The target was NADH-quinone oxidoreductase subunit C from Halobacteroidaceae.

Target sequence: MEVELLKDQITDSSLEVKPDDLIQVMKILKSDSELAFNYLSNLTAVDYEDYFEVVYHLTSLKYKNLLEVRVRIDYQDPTITSVVDIWSSADWQEREVYDLFGINFSNHPNLKRILLTEDFVGHPLRKDYEM

Starting minibinder sequence: SDERRALYDSVVEAKIDLMKAVAEGKDEDEIDKLIERYVELLQNLGVSDEALEKLKRMLRERAKIMLEYQ

The predicted pose of the binder on its target:
């Protein structure tokens, strides 16, 4: 992806990224000298019933800028590539989202429950969760 | 049940409120209140006190980094 095209896609400090483009885009957001988003401050998900939206808050500590990156993923096979190799602060946050929503972060080095017990059944923040 | 759905909705809302407050640079006391609210709701979901204490420490650390930016 061309860096200048990526910068043009940012609207109101927000960027929607397709799952297949995520890692390439996130590497550019971190490494480009004018973007320099060197810190992942927050990660969560929203259940829209037909799909999940994974929401990343990236911060450039150099420029004091915040960027929201949003990725829509399939509800039936909710998988997204881990960004832990780009920002180490993603490690625990991806486990939190996996634990509560059941979203799989591919290539995460240790994707298992971190809040709920291992014998807890299901992912309680899903809108289709039944206790 | 309606009570269970309300709890799930509250957990999601509390996390989003916390994320926004951190992003907006709200003061440390306000962020601490939002952390405590999120943690309280997770306790009602059945998260252990040990896991909640770790989560609080991590959330406070991330908020401090955002407030200091250096």
């Amino acid at each position: 992806m061309e860096v200048e095209l990526l910068k043009d896609q940012i609207t109101d400090s927000s960027l929607e990224v397709k799952p297949d483009d995520l890692i390439q885009v996130m590497k550019i957001l971190k490494s480009d000298s004018e973007l320099a988003f060197n810190y992942l401050s927050n990660l969560t998900a929203v259940d829209y019933e037909d799909y999940f939206e994974v929401v990343y808050h990236l911060t450039s500590l150099k420029y004091k800028n915040l960027l929201e990156v949003r990725v829509r993923i399939d509800y039936q096979d909710p998988t997204i590539t881990s960004v832990v190799d780009i920002w180490s602060s993603a490690d625990w946050q991806e486990r939190e989202v996996y634990d509560l929503f059941g979203i799989n972060f591919s290539n995460h080095p240790n994707l298992k429950r971190i809040l709920l017990t291992e014998d807890f059944v299901g992912h309680p923040l899903r809108k289709d969760y039944e206790m | 049940s309606d009570e269970r759905r309300a709890l799930y909705d509250s957990v999601v809302e509390a996390k989003i409120d916390l994320m926004k407050a951190v992003a907006e640079g709200k003061d440390e006391d306000e962020i601490d209140k939002l952390i405590e609210r999120y943690v309280e709701l997770l306790q009602n979901l059945g998260v252990s006190d040990e896991a909640l204490e770790k989560l609080k420490r991590m959330l406070r650390e991330r908020a401090k980094i955002m407030l200091e930016y250096q």

All structures and binding outcomes here were computed predictions, not measurements.

Bearing the Y8K swap in helix 1, the binder was predicted to bind more strongly. Y8 had rested against target P124, L125 and Y129. The lysine still lay along P124 and L125 but also hydrogen-bonded to the backbone of R126 and Y129, so its flexible stem and polar tip probably suited this loop better than a ring. This candidate became the parent sequence, the base for further swaps.

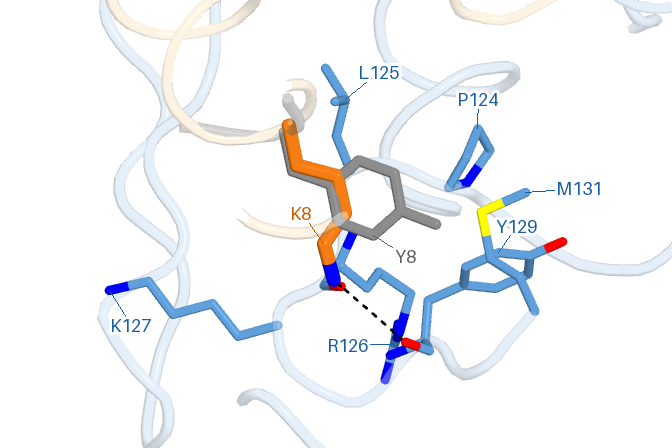
Y8K beside target P124, L125, R126 and Y129, with the old side chain gray, the new one orange and target residues blue. Throughout, dashed lines are the polar contacts of just the one model drawn; the discussion ignores those that don't recur across predictions.

What L55I did to predicted binding was weaken it. In helix 3, the isoleucine kept leucine's contact with target W92 and added L115, but binder V12 lost target L125 and binder M19 lost target T44 and H57. Branching next to the backbone may have altered how the helices sat. L55 stayed.

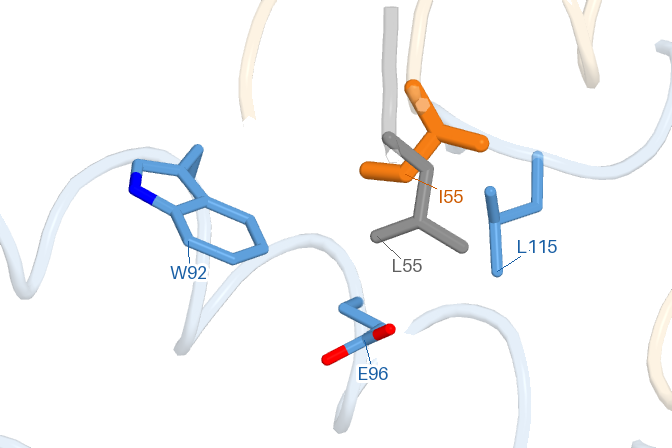
L55I with target W92, E96 and L115.

All told, the A23E+L45K+L55Y+R62E candidate bound more weakly in the model and was dropped. It adopted a different pose, with binder E23 hydrogen-bonded to target T59 and binder Y55 to target E96. However, K45 gave up leucine's packing against target P124, and E62 lacked arginine's hydrogen bonds to target Q93 and the S41 backbone. Those losses may have outweighed the gains, though no single swap could be blamed.

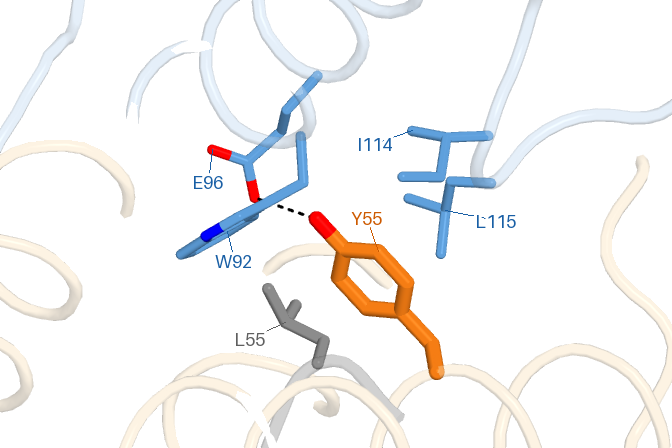
L55Y with target W92, E96, I114 and L115.

Under Y69F, predicted affinity held about steady. Either ring, near the end of helix 3, leaned on target L61, suggesting that the hydroxyl added little. The parent sequence kept Y69.

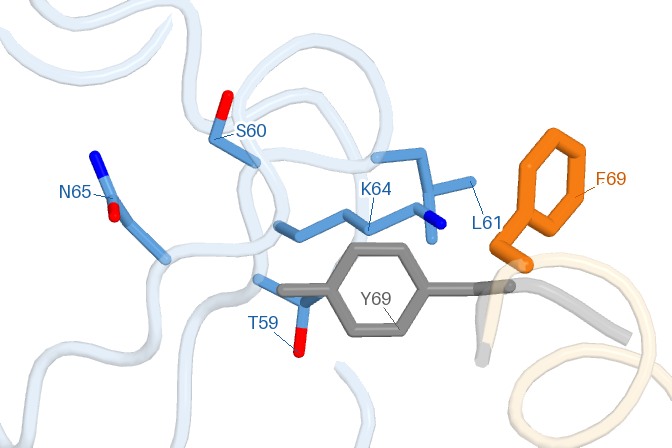
Y69F near target T59, L61 and K64.

With Y38F in helix 2, the binder was expected to bind about as strongly as before. Removing the hydroxyl cost a hydrogen bond to target E96. The pose shifted, and binder K15 gained a hydrogen bond to target N42 and packing against E96, possibly in compensation. The swap was not retained.

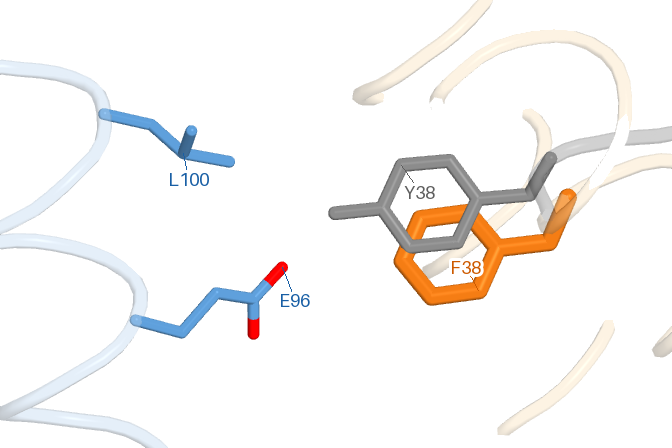
Y38F with target E96 and L100.

The effect of K8R+Y38N+L55I+Y69K was to weaken predicted binding greatly, and the candidate was discarded. The binder could not be placed reliably on the target, leaving no contacts to interpret. L55I had been unfavorable alone, but its share of this larger loss was unknown.

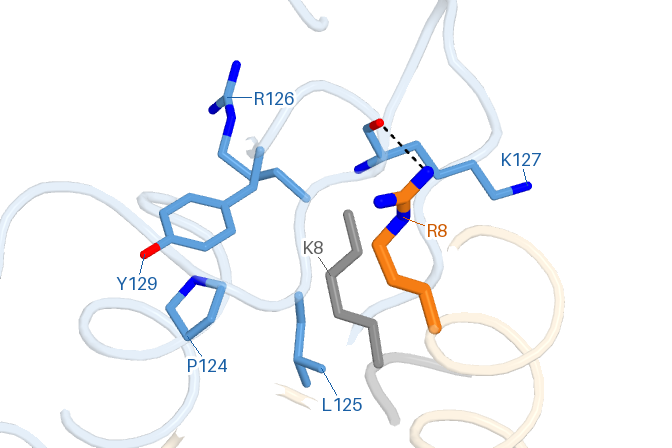
K8R with target P124, L125, R126, K127 and Y129.

Overall, the Y69E candidate was computed to bind much like the parent sequence, which stayed in place. Glutamate only grazed target L61, where tyrosine had packed, and in a shifted pose binder R4 formed a salt bridge with target E130. A ring at position 69 thus appeared dispensable.

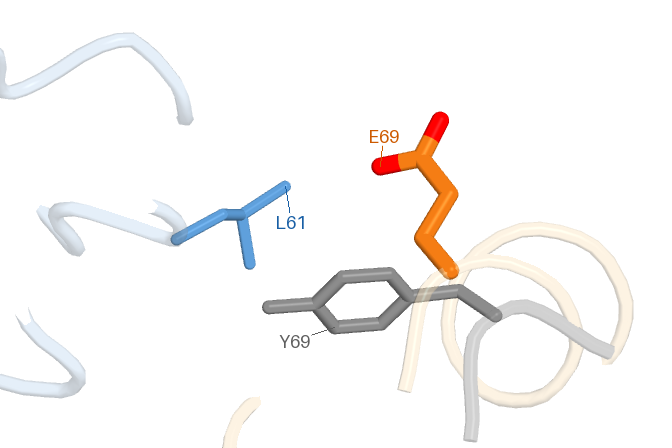
Y69E near target L61, with the old binder laid onto the new pose.

Under R4V+M19H+L59Y+Y69E, modelled affinity went down, and none of the swaps was kept. Binder M19 had spanned target N42, L43, T44 and H57, whereas histidine reached only N42 and H57. Binder Y59 gained target W92 and a hydrogen bond to E96, while V4 and E69 still met target M131 and L61, respectively. A rigid, polar ring at 19 may have fitted the target's strands poorly, but that swap was not tested alone.

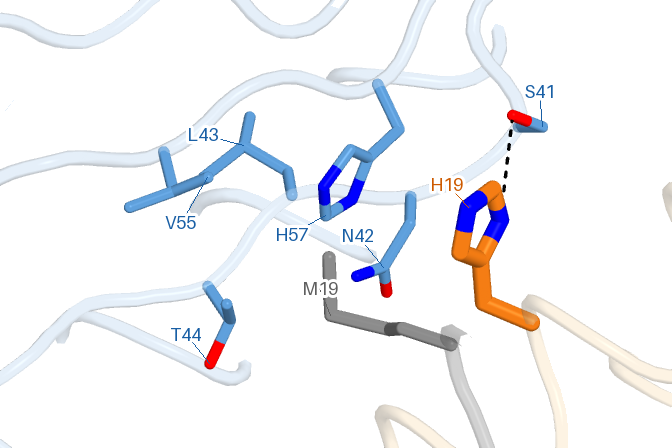
M19H with target N42, L43, T44 and H57.

Carrying K54S+I65V in helix 3, the binder was predicted to bind more strongly, and this became the parent sequence. Neither residue at 54 made a lasting target contact, and the shorter V65 lost isoleucine's hold on target Y39 and L61. As the pose shifted, binder K15 gained contacts with target N42 and E96, while binder M19 left target T44 and H57. The swapped residues' own contacts did not explain the gain, which may have come from this reseating.

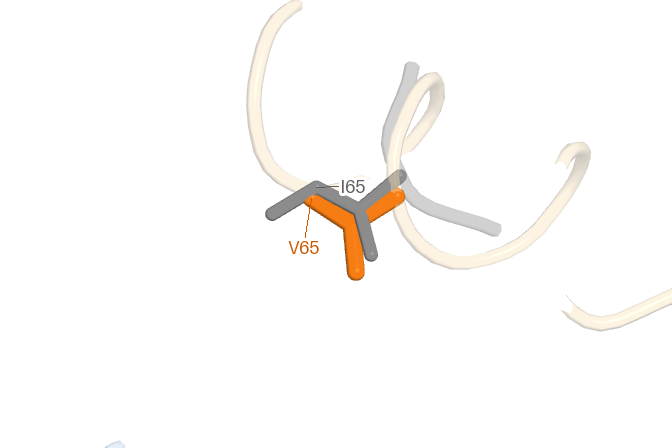
I65V, with the old binder laid onto the new pose and no target residue close enough to draw.

What M58F did to computed binding was weaken it, so M58 remained. Methionine and phenylalanine both reached from helix 3 to target W92, and the contacts offered no reason for the difference.

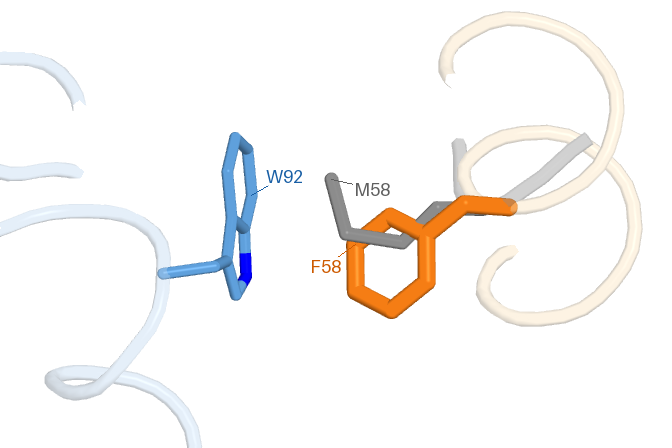
M58F beside target W92.

Taken together, A23L+Y38V+M58K+Q70M gave far weaker predicted binding and was set aside. In the parent sequence, A23 met target Y39, Y38 hydrogen-bonded to target E96, M58 lay against target W92, and Q70 brushed target K64. The candidate had no dependable pose. Putting a charge beside W92 or shrinking residue 38 might have contributed.

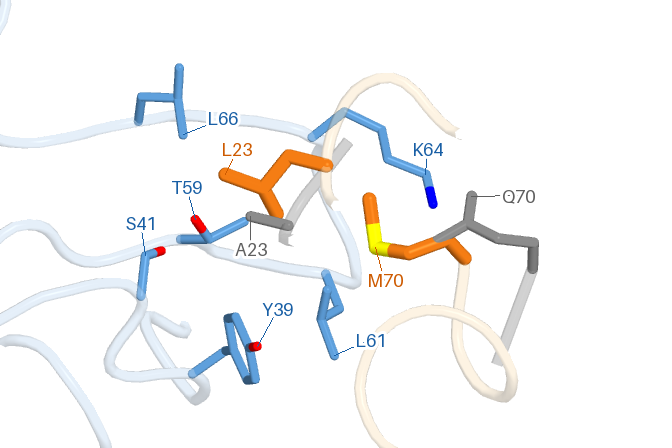
A23L and Q70M near target Y39, T59, K64 and L66, with the candidate laid onto the earlier design's pose.

Under L55V, expected affinity fell sharply, and leucine was retained. L55 had only skimmed target W92 and L115 in this parent sequence; valine skimmed just L115, and binder V47 lost target L116. These small changes hardly accounted for so large a drop. Like isoleucine, valine branches near the backbone and favors helices less than leucine does, so the cost may have arisen within the binder.

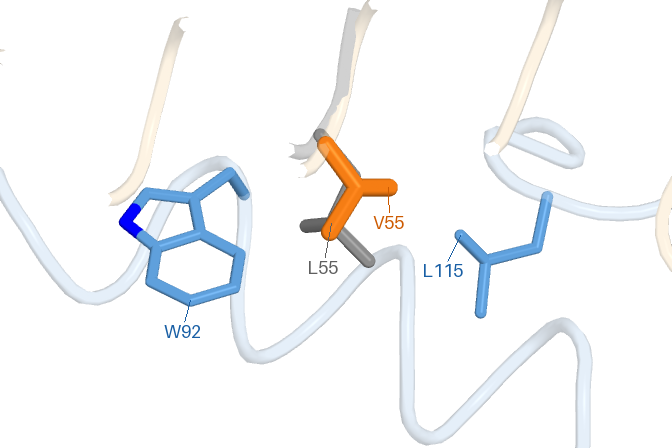
L55V with target W92 and L115.

Bearing S1D+R4T+K15H+M66I, the binder was predicted to bind far less strongly, and the parent sequence stood. No trustworthy pose emerged. Binder K15 had made a salt bridge with target E96 and hydrogen bonds to N42, Q93 and the L43 backbone, a network that a shorter, mostly neutral histidine would probably struggle to sustain. The other swaps could also have mattered, since R4 had contacted target M131, M66 target Y39 and L61, and S1, faintly, target E130.

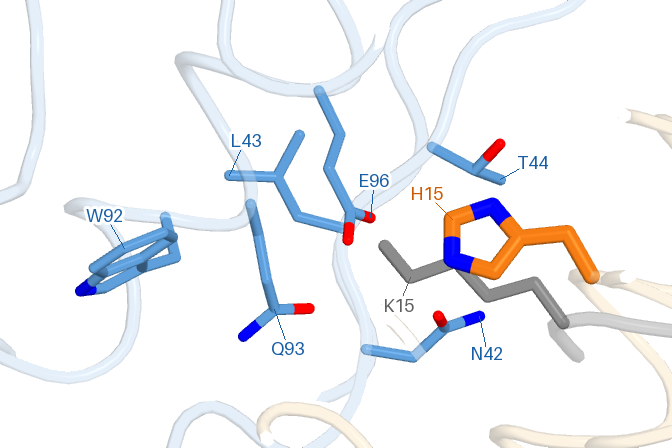
K15H among target N42, L43, W92, Q93 and E96.

What R4E+A23Y+S48P+Y69M did to predicted binding was strengthen it, and all four swaps entered the parent sequence. In helix 1, A23 had touched only target Y39, whereas tyrosine extended across T59, K64, N65 and L66 and hydrogen-bonded to the K64 and L66 backbone. Binder E4 and M69 preserved contacts with target M131 and L61, respectively, and loop residue P48 lightly brushed target L115 to T117. Binder D9 also gained a salt bridge to target K127. The broader reach at 23 was a plausible contributor, though it was not isolated.

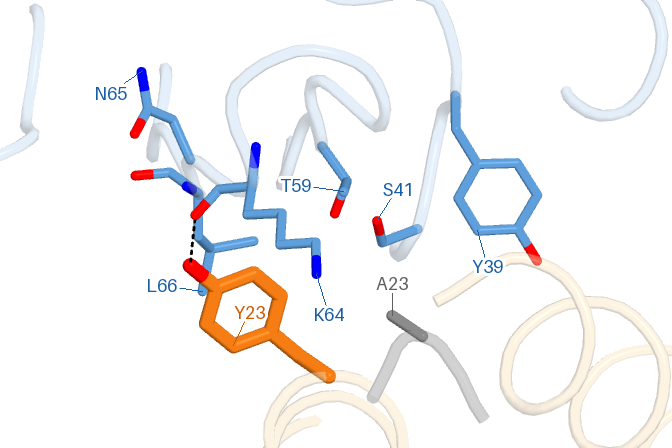
A23Y with target Y39, T59, K64, N65 and L66.

All told, the Y23F+M58F candidate bound about the same in the model and was not adopted. F23 kept tyrosine's packing without its hydrogen bonds, and F58 met target W92 as methionine had. M58F alone had been unfavorable earlier, so its effect seemed to depend on the surrounding sequence.

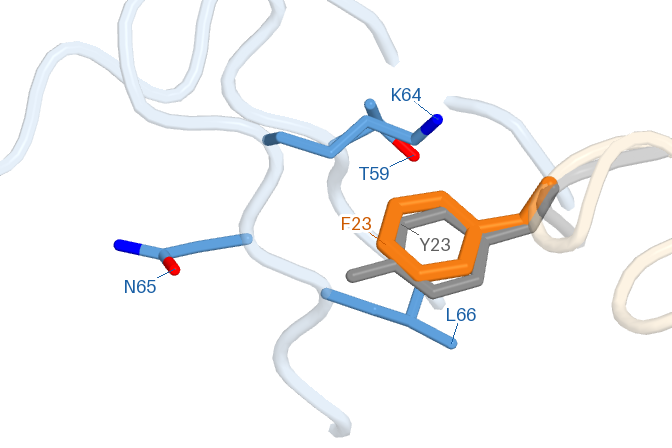
Y23F with target T59, K64, N65 and L66.

Under A6R, computed affinity stayed roughly level. Neither side chain at this helix 1 position engaged the target consistently, which probably explained the indifference. A6 was kept.

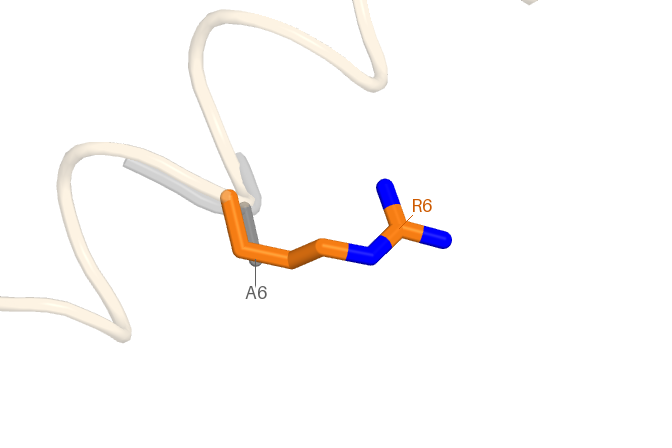
A6R, with no target residue near enough to draw.

With Y23F alone, the binder was predicted to bind with essentially unchanged strength. The ring still covered target T59, K64, N65 and L66, so the lost hydrogen bonds to the target backbone appeared unnecessary. The parent sequence kept Y23.

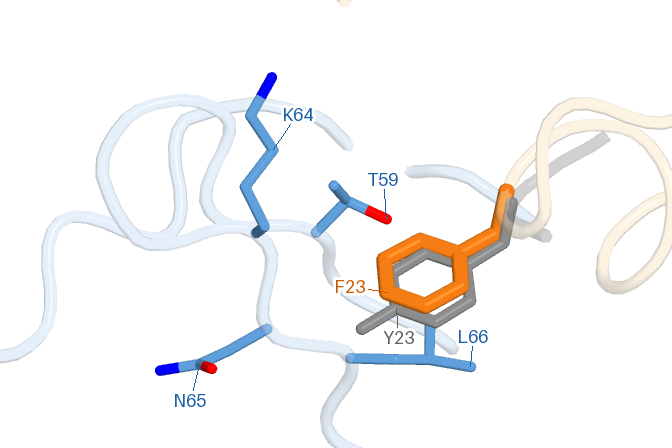
Y23F beside target T59, K64, N65 and L66.

The best design carried R4E+Y8K+A23Y+S48P+K54S+I65V+Y69M and was predicted to bind far more strongly than the starting minibinder.

Final sequence: SDEERALKDSVVEAKIDLMKAVYEGKDEDEIDKLIERYVELLQNLGVPDEALESLKRMLRERAKVMLEMQ

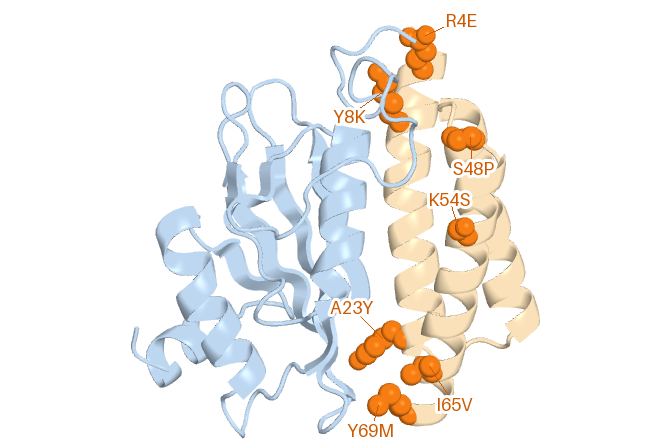
The final complex, with the target pale blue, the binder pale orange and side chains that differ from the start as orange spheres.

On helix 1, the predictions favored lysine at 8, bonding to the backbone of target R126 and Y129. The best design also placed K15 against target E96 and the L43 backbone, flexible M19 across the target's strands, and an aromatic ring at 23 over target T59 and K64 to L66. Support for these three came from combined swaps, although tyrosine and phenylalanine proved interchangeable at 23. On helix 3, the predictions favored leucine at 55 near target L115, with methionine the safer choice at 58 against target W92. Binder R62 hydrogen-bonded to target Y39 and the L40 backbone, while nonpolar L45, V47 and A51 covered the target loops around L115 and P124.

Binder positions 6 and 69 and the hydroxyl at 38 tolerated the single swaps tried. The predictions argued most clearly against isoleucine or valine at 55 and, more tentatively because other swaps came with them, against histidine at 15 or 19, small residues at 38, lysine at 45 or 58, and charge reversal at 62.